Side-chain edits in a minibinder against EthD

The binder covered a mostly helical surface of the ethyl tert-butyl ether degradation protein EthD, from Pseudomonadota, along with an adjoining loop and strand. Nonpolar side chains made up much of this surface, with acidic ones among them.

Target sequence: MSISLQVLYPISDDSKFDFTYYTESHFPIVGKHWGSFIESITASKGIAGGPDTPPAYHAIASLTFKDMDTLEAAIAVAEPVLADIANFTNVAPEMLIGEVLA

The starting design was a 93-residue minibinder that met the target with its first and second helices.

Starting sequence: SLADALSYVTMAIAIIIMLIQIILFIIRILIRKIKALKASKSGSKEAKRKIKDYKKKIKKLLKLLKKQLKKLIKAKKEKKKLEKAYKAEKARQ

The two are predicted to dock like this:
């Protein structure tokens, strides 16, 4: 059963997010350290929460791993990936570990 | 600026805490798997091999946890230092 990891970057009054660094610098770092572990990855820029609702998040990354053992292997080497977050945002990310249902 | 430095270290602390929480979650999963295998009383060669492997993974994760705890202590000390300096600067203005 595939295991998911969502990384959410909430918007607040003083939050900043550098999308150019995120896509051009951070994604290669993710690929270097986690590429062999990732089953799938999608990263989305927030554009709205509804017709008249601004987005609650700058971005959301959704990753899947083949199983819990694969996630364990990724976490064992997560430091360079997670440490790079400070280079593109001042937001403390929220994380969810889940089981992929669909 | 002192405000920028304070913001940066606060972010670093949040990331370290989040990594610690993920490591602890995975350790709890591995411990639960070991307990389940022992409770099954199968005693099979395969069960014993899985328990040994899970214990090895826990040891590696405990080493990573210790490293992150040391980094957290350092970052919290730096934050307190920056907070004191920031308050002193504001009082002079």

All structures and changes in binding were computed, and none was measured. Each variant was built on the best design so far, called the reference, and compared with it.

1. With K71R in place, the target was predicted to be engaged less well than by the reference, here the starting design. The lysine, on the binder's second helix, had formed a salt bridge with target E79. Arginine kept the positive charge, but the variant could not be placed reliably on the target, so its contacts offered no explanation.

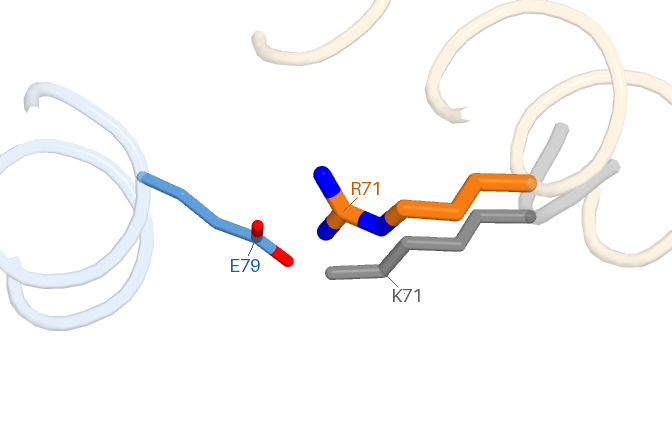
K71R beside target E79, with the old side chain in gray, the new one in orange and the target residue in blue. Only one of the repeated predictions is pictured each time, with dashes for its possible hydrogen bonds; some don't hold up in repeat predictions, and the text doesn't count them.

2. Introducing K57M gave looser predicted binding. This second-helix lysine had paired with target D69 and E72. The modelled arrangement of the variant was uncertain, but methionine has no charge, and leaving those acids without this partner was a plausible cost.

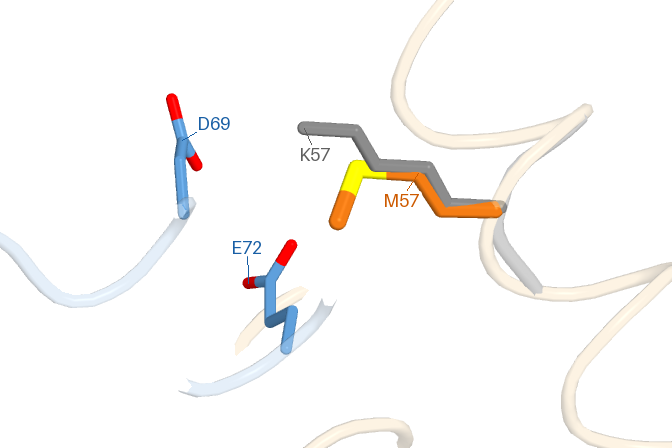
K57M near target D69 and E72, with the variant laid onto the earlier design's pose.

3. Set against the reference, I22V came out worse in the prediction. The isoleucine, on the first helix, had rested against target I75. Valine is one carbon smaller and may have reached that surface less well, although no dependable structure emerged to confirm this.

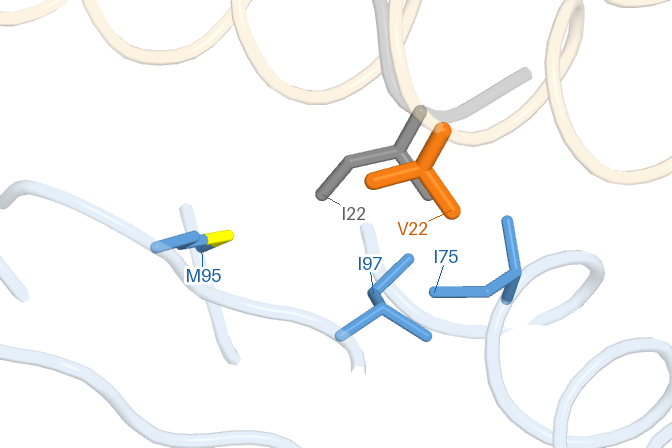
I22V with target I75, M95 and I97.

4. When I22L was introduced, predicted binding improved greatly, and the variant became the reference. Leucine kept the contact with target I75 and also reached target M95, while binder M18 gained a contact with target L82. Leucine is the same size as isoleucine but branches farther from the backbone and sits more comfortably in a helix, so shape probably mattered more than hydrophobicity.

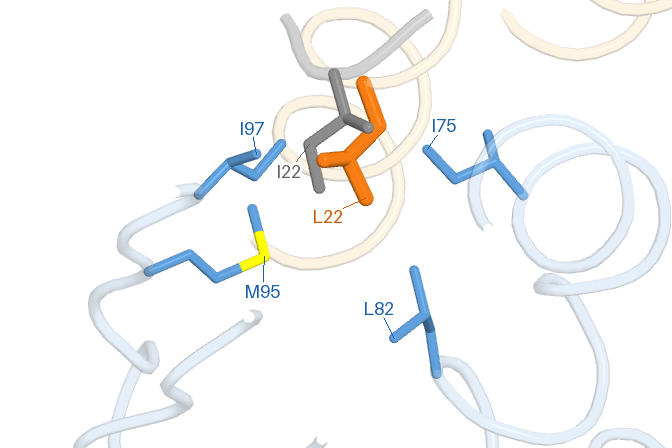
I22L with target I75, L82, M95 and I97.

5. Applied to this binder, S7F was predicted to be strongly detrimental. The serine, early in the first helix, had only grazed target N90. A bulky ring may have found no room beside that loop, but the variant's position on the target was too uncertain to tell.

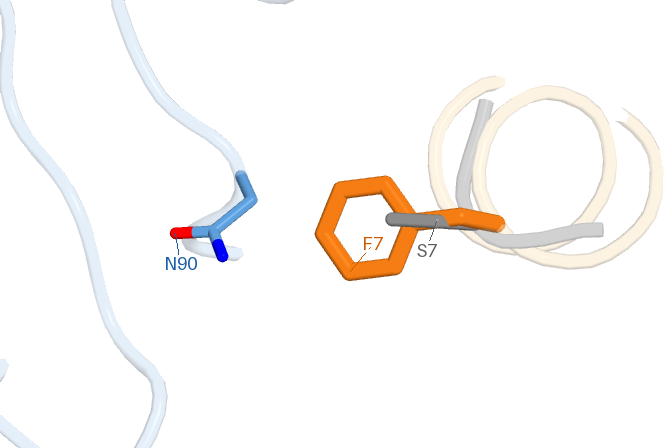
S7F beside target N90.

6. With K67R in place, the binder roughly matched the reference in predicted binding, and the edit was not kept. The lysine, on the second helix, had formed a salt bridge with target E79, whereas arginine made no lasting contact. That bridge therefore appeared to contribute little.

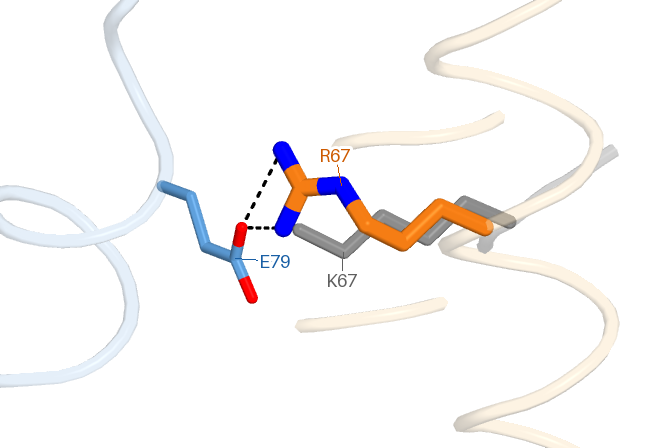
K67R beside target E79.

7. With F25R, the modelled engagement of the target was far worse than with the reference. The phenylalanine, on the first helix, had lain against target M68 and I97. No trustworthy complex was obtained for the variant, but a charged group is costly to strip of water and would likely suit this nonpolar patch poorly.

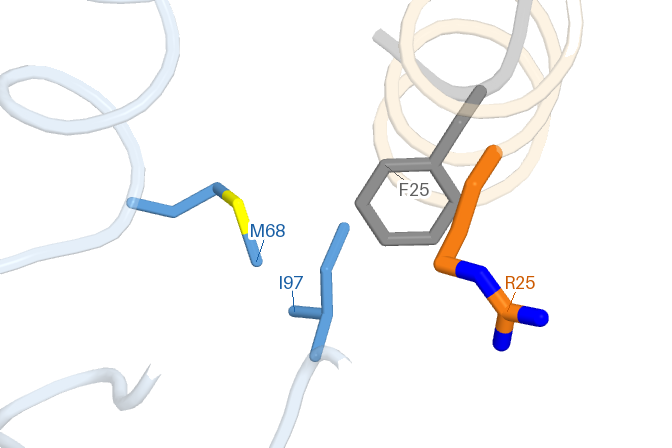
F25R with target M68 and I97.

8. Introducing K57R gave tighter predicted binding, and the edit was carried forward. In the reference the lysine had bridged only to target E72, whereas arginine paired with both D69 and E72. Its broad guanidinium group probably spanned the neighbouring acids more easily. Together with the methionine variant, this suggested a need for positive charge here.

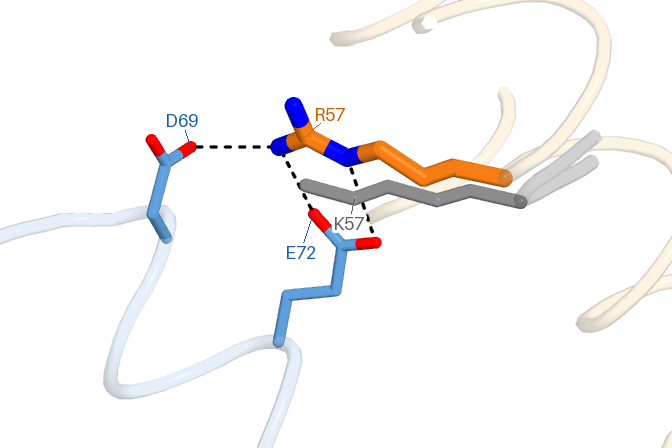
K57R with target D69 and E72.

9. Compared with the reference, I29H was computed to be about equivalent and was not adopted. Histidine lay against target M68 from the first helix, as isoleucine had. Binder L22 and I26 gained contacts with target I97 and L71, respectively, while binder K33 lost its salt bridge to target D69. These changes may have offset one another.

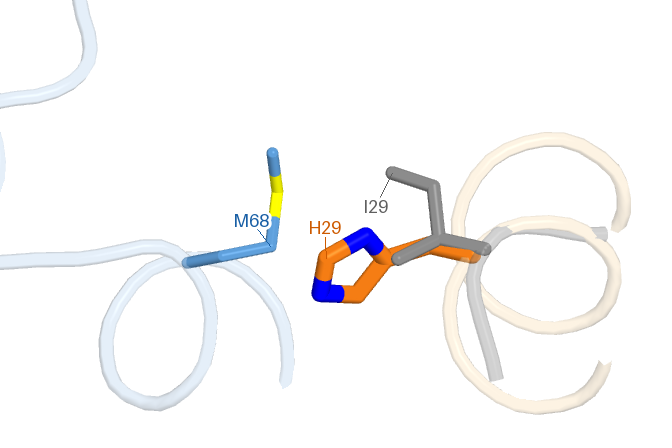
I29H beside target M68.

10. When I15F was introduced, predicted binding weakened. The first-helix isoleucine had touched target L82, A83, I85 and A86, and phenylalanine exchanged A83 for P93. Binder M11 also lost contact with target I85 and A86, and binder L22 with target M95. The larger ring seemed to fit at the expense of packing elsewhere along the helix.

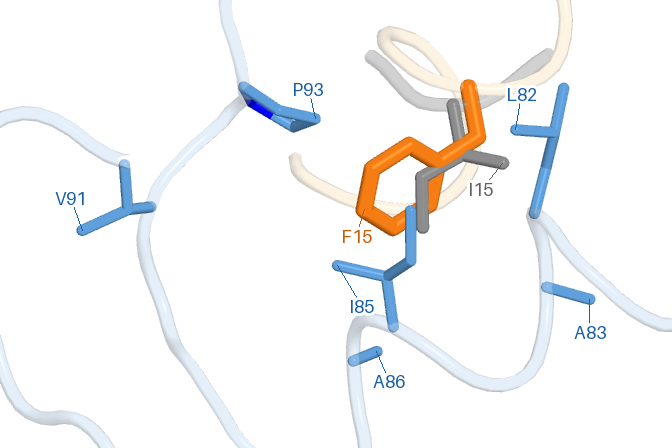
I15F with target L82, A83, I85, A86, V91 and P93.

11. Applied together, I15A and L61F were predicted to be beneficial, and both passed into the reference. Alanine retained only target L82 from the isoleucine's contacts, and binder A14 now touched target A92. On the second helix, L61 had scarcely reached target E72, whereas phenylalanine lay against E72, I75 and A76. The smaller residue may have let the first helix settle while the larger filled a gap, but neither edit was tried alone, so the credit could not be divided.

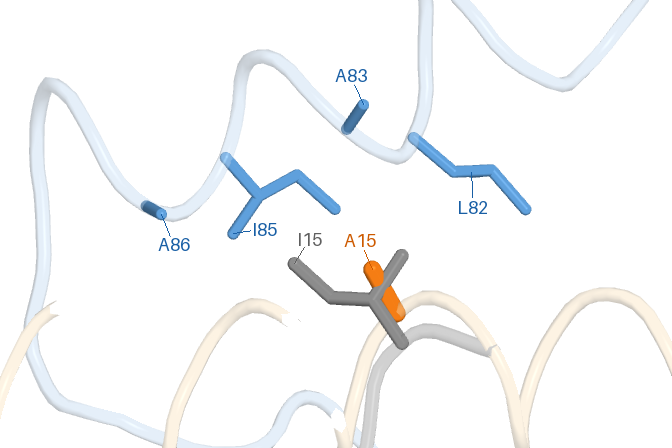
I15A with target L82, A83, I85 and A86.

12. Carrying K67N, the binder was predicted to perform about as well as the reference, which stayed unchanged. The short, neutral asparagine gave up the salt bridge to target E79 and found no stable partner. As with arginine, the loss seemed cheap, perhaps because binder K71 could pair with the same acid.

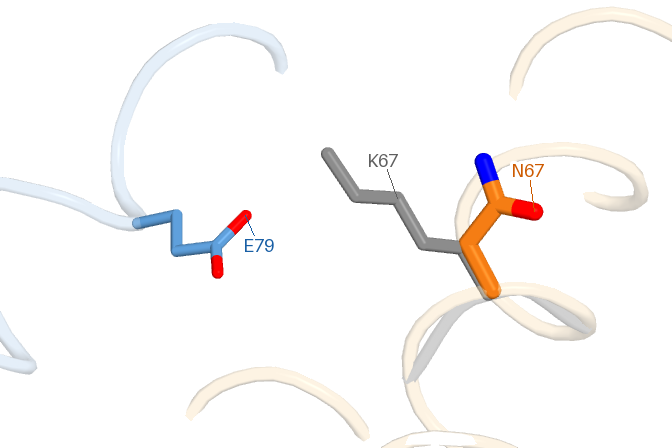
K67N beside target E79.

13. With M18F in place, the target was engaged about as well as before in the model, and methionine was retained. From the first helix, both side chains touched target L82, P93 and M95; the ring lost target I85 and added V7 and E94. The site apparently accepted either large nonpolar residue, with no benefit from the wider reach.

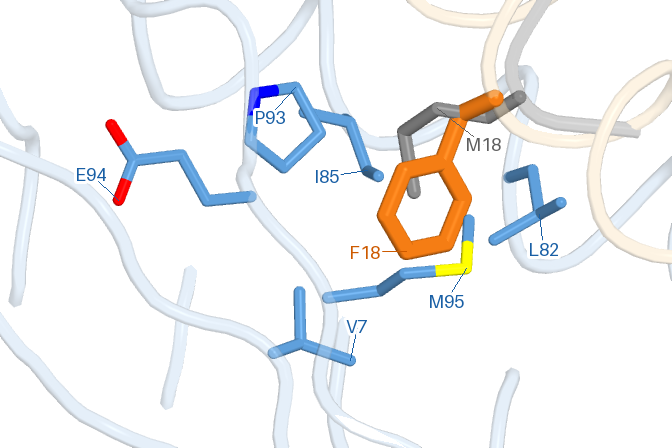
M18F with target V7, L82, I85, P93, E94 and M95.

14. Introducing L30N left predicted binding steady, and the edit was set aside. The first-helix leucine had leaned on target E72, and asparagine formed a hydrogen bond to it instead. Glutamate offers both a nonpolar stem and a polar tip, so one interaction plausibly stood in for the other.

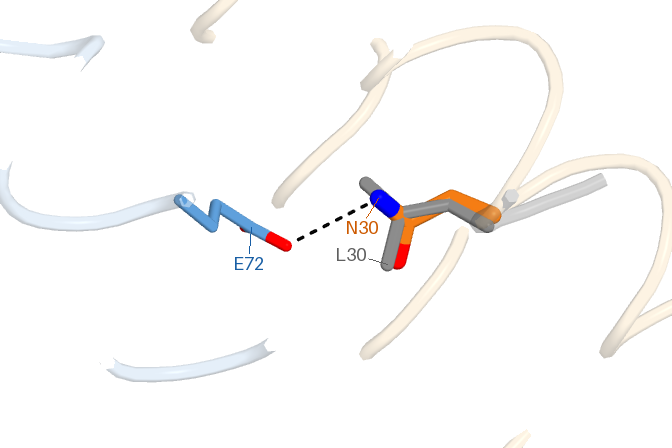
L30N beside target E72.

15. Against the reference, L22D came out about level in the prediction, and leucine stayed. Aspartate still touched target I75 but no longer M95, and binder A14 lost target A92. The contacts did not explain why a charge was tolerated beside this nonpolar surface. Aspartate does branch at the same carbon as leucine, unlike isoleucine and valine, which would fit a preference based on shape.

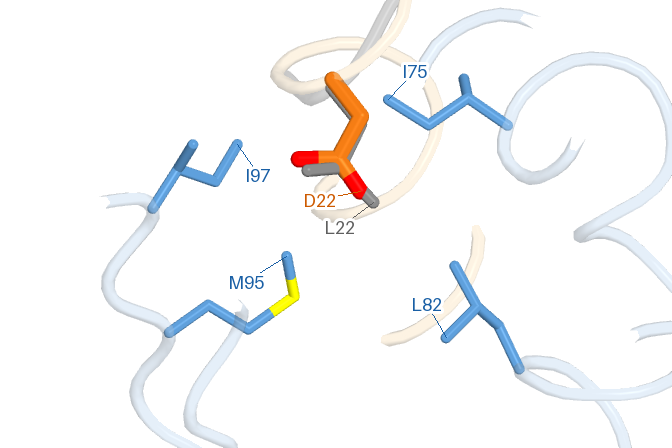
L22D with target I75, L82, M95 and I97.

16. When L19R and L30K were introduced together on the first helix, predicted binding weakened. Arginine lay against target E79 and L82 as leucine had, and K30 replaced simple packing on target E72 with salt bridges to D69 and E72. However, binder K33 and K67 lost their bridges to target D69 and E79, respectively, and binder A15 lost target L82. The added charges may have competed with existing ones, though neither edit could be blamed alone.

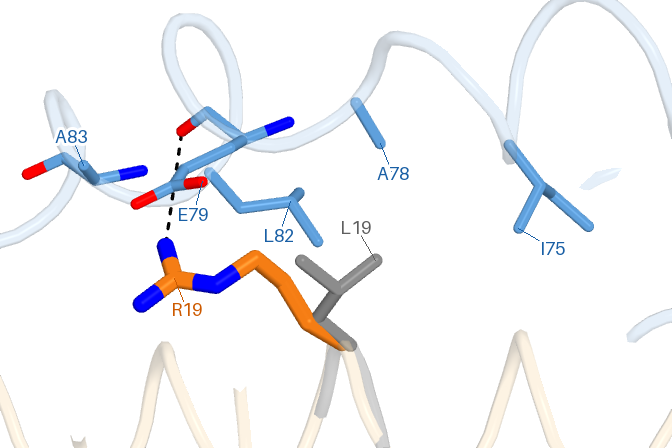
L19R with target I75, A78, E79, L82 and A83.

17. Applied to this binder, F61M was predicted to be neutral and was not kept. Methionine held on to target A76 but lacked the ring's contacts with E72 and I75. The earlier gain from I15A with L61F therefore seemed not to require an aromatic residue at binder position 61.

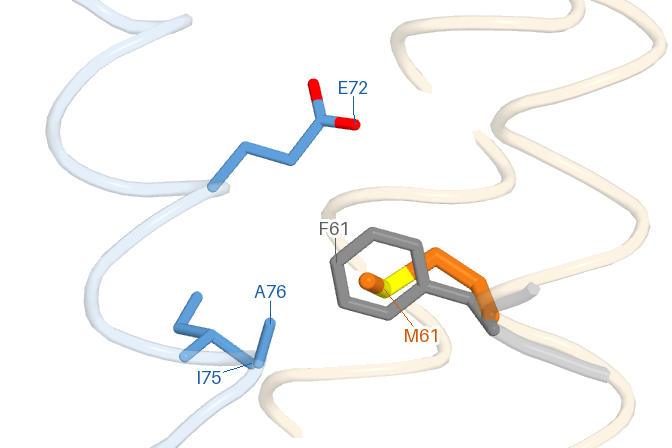
F61M with target E72, I75 and A76.

18. With L19Y and L62K in place, the binder about matched the reference in predicted binding, and neither edit was adopted. Tyrosine kept the leucine's contacts with target E79 and L82, added I75 and A78, and hydrogen-bonded to the backbone of I75 and A76. Binder position 62, on the second helix, made no persistent contact with either side chain in place. Binder A15 lost target L82, which may have helped cancel any gain.

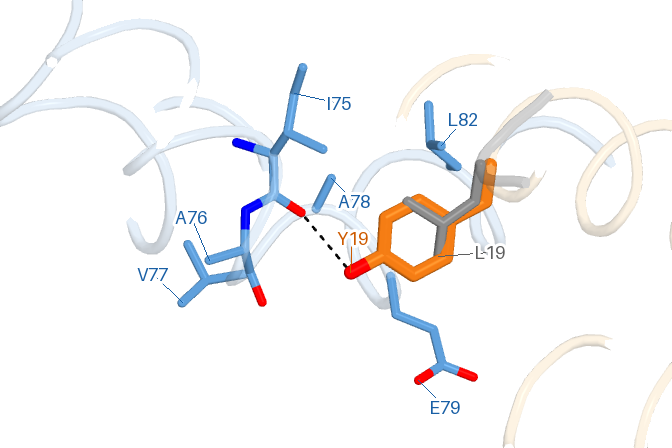
L19Y with target I75, A76, V77, A78, E79 and L82.

The best design overall was variant 11, which carried I15A, I22L, K57R and L61F. It was predicted to bind far better than the starting design, and its interface was modelled with confidence.

Final sequence: SLADALSYVTMAIAAIIMLIQLILFIIRILIRKIKALKASKSGSKEAKRKIKDYKKRIKKFLKLLKKQLKKLIKAKKEKKKLEKAYKAEKARQ

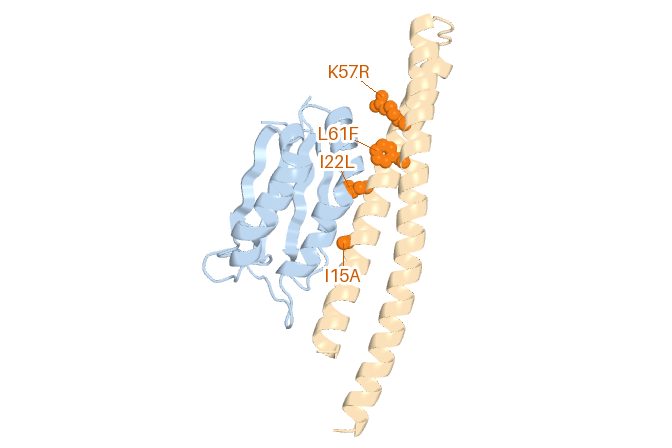
The whole final complex, with the target in pale blue, the binder in pale orange and the side chains that differ from the start as orange spheres.

The predictions favored a largely nonpolar face on the binder's first helix. M11 covered the target loop around N90, M18 and L19 met target L82, L22 and I26 met target I75, and F25 lay on target M68 and I97. At binder position 22, leucine was much preferred to isoleucine, and valine fared worse than isoleucine; the tolerance of aspartate pointed to shape as the likely reason. Position 18 accepted methionine or phenylalanine. Alanine at position 15 was favored in combination with phenylalanine or methionine at 61.

Beside this face, the predictions favored well-placed positive charges on the binder: arginine at 57 for target D69 and E72, and lysine at 71 for target E79. Binder positions 29, 30 and 67 accepted the polar replacements tried singly. The changes to avoid were bulky rings at 7 and 15, arginine at 25 or 71, loss of the charge at 57, and added positive charges at 19 and 30 together.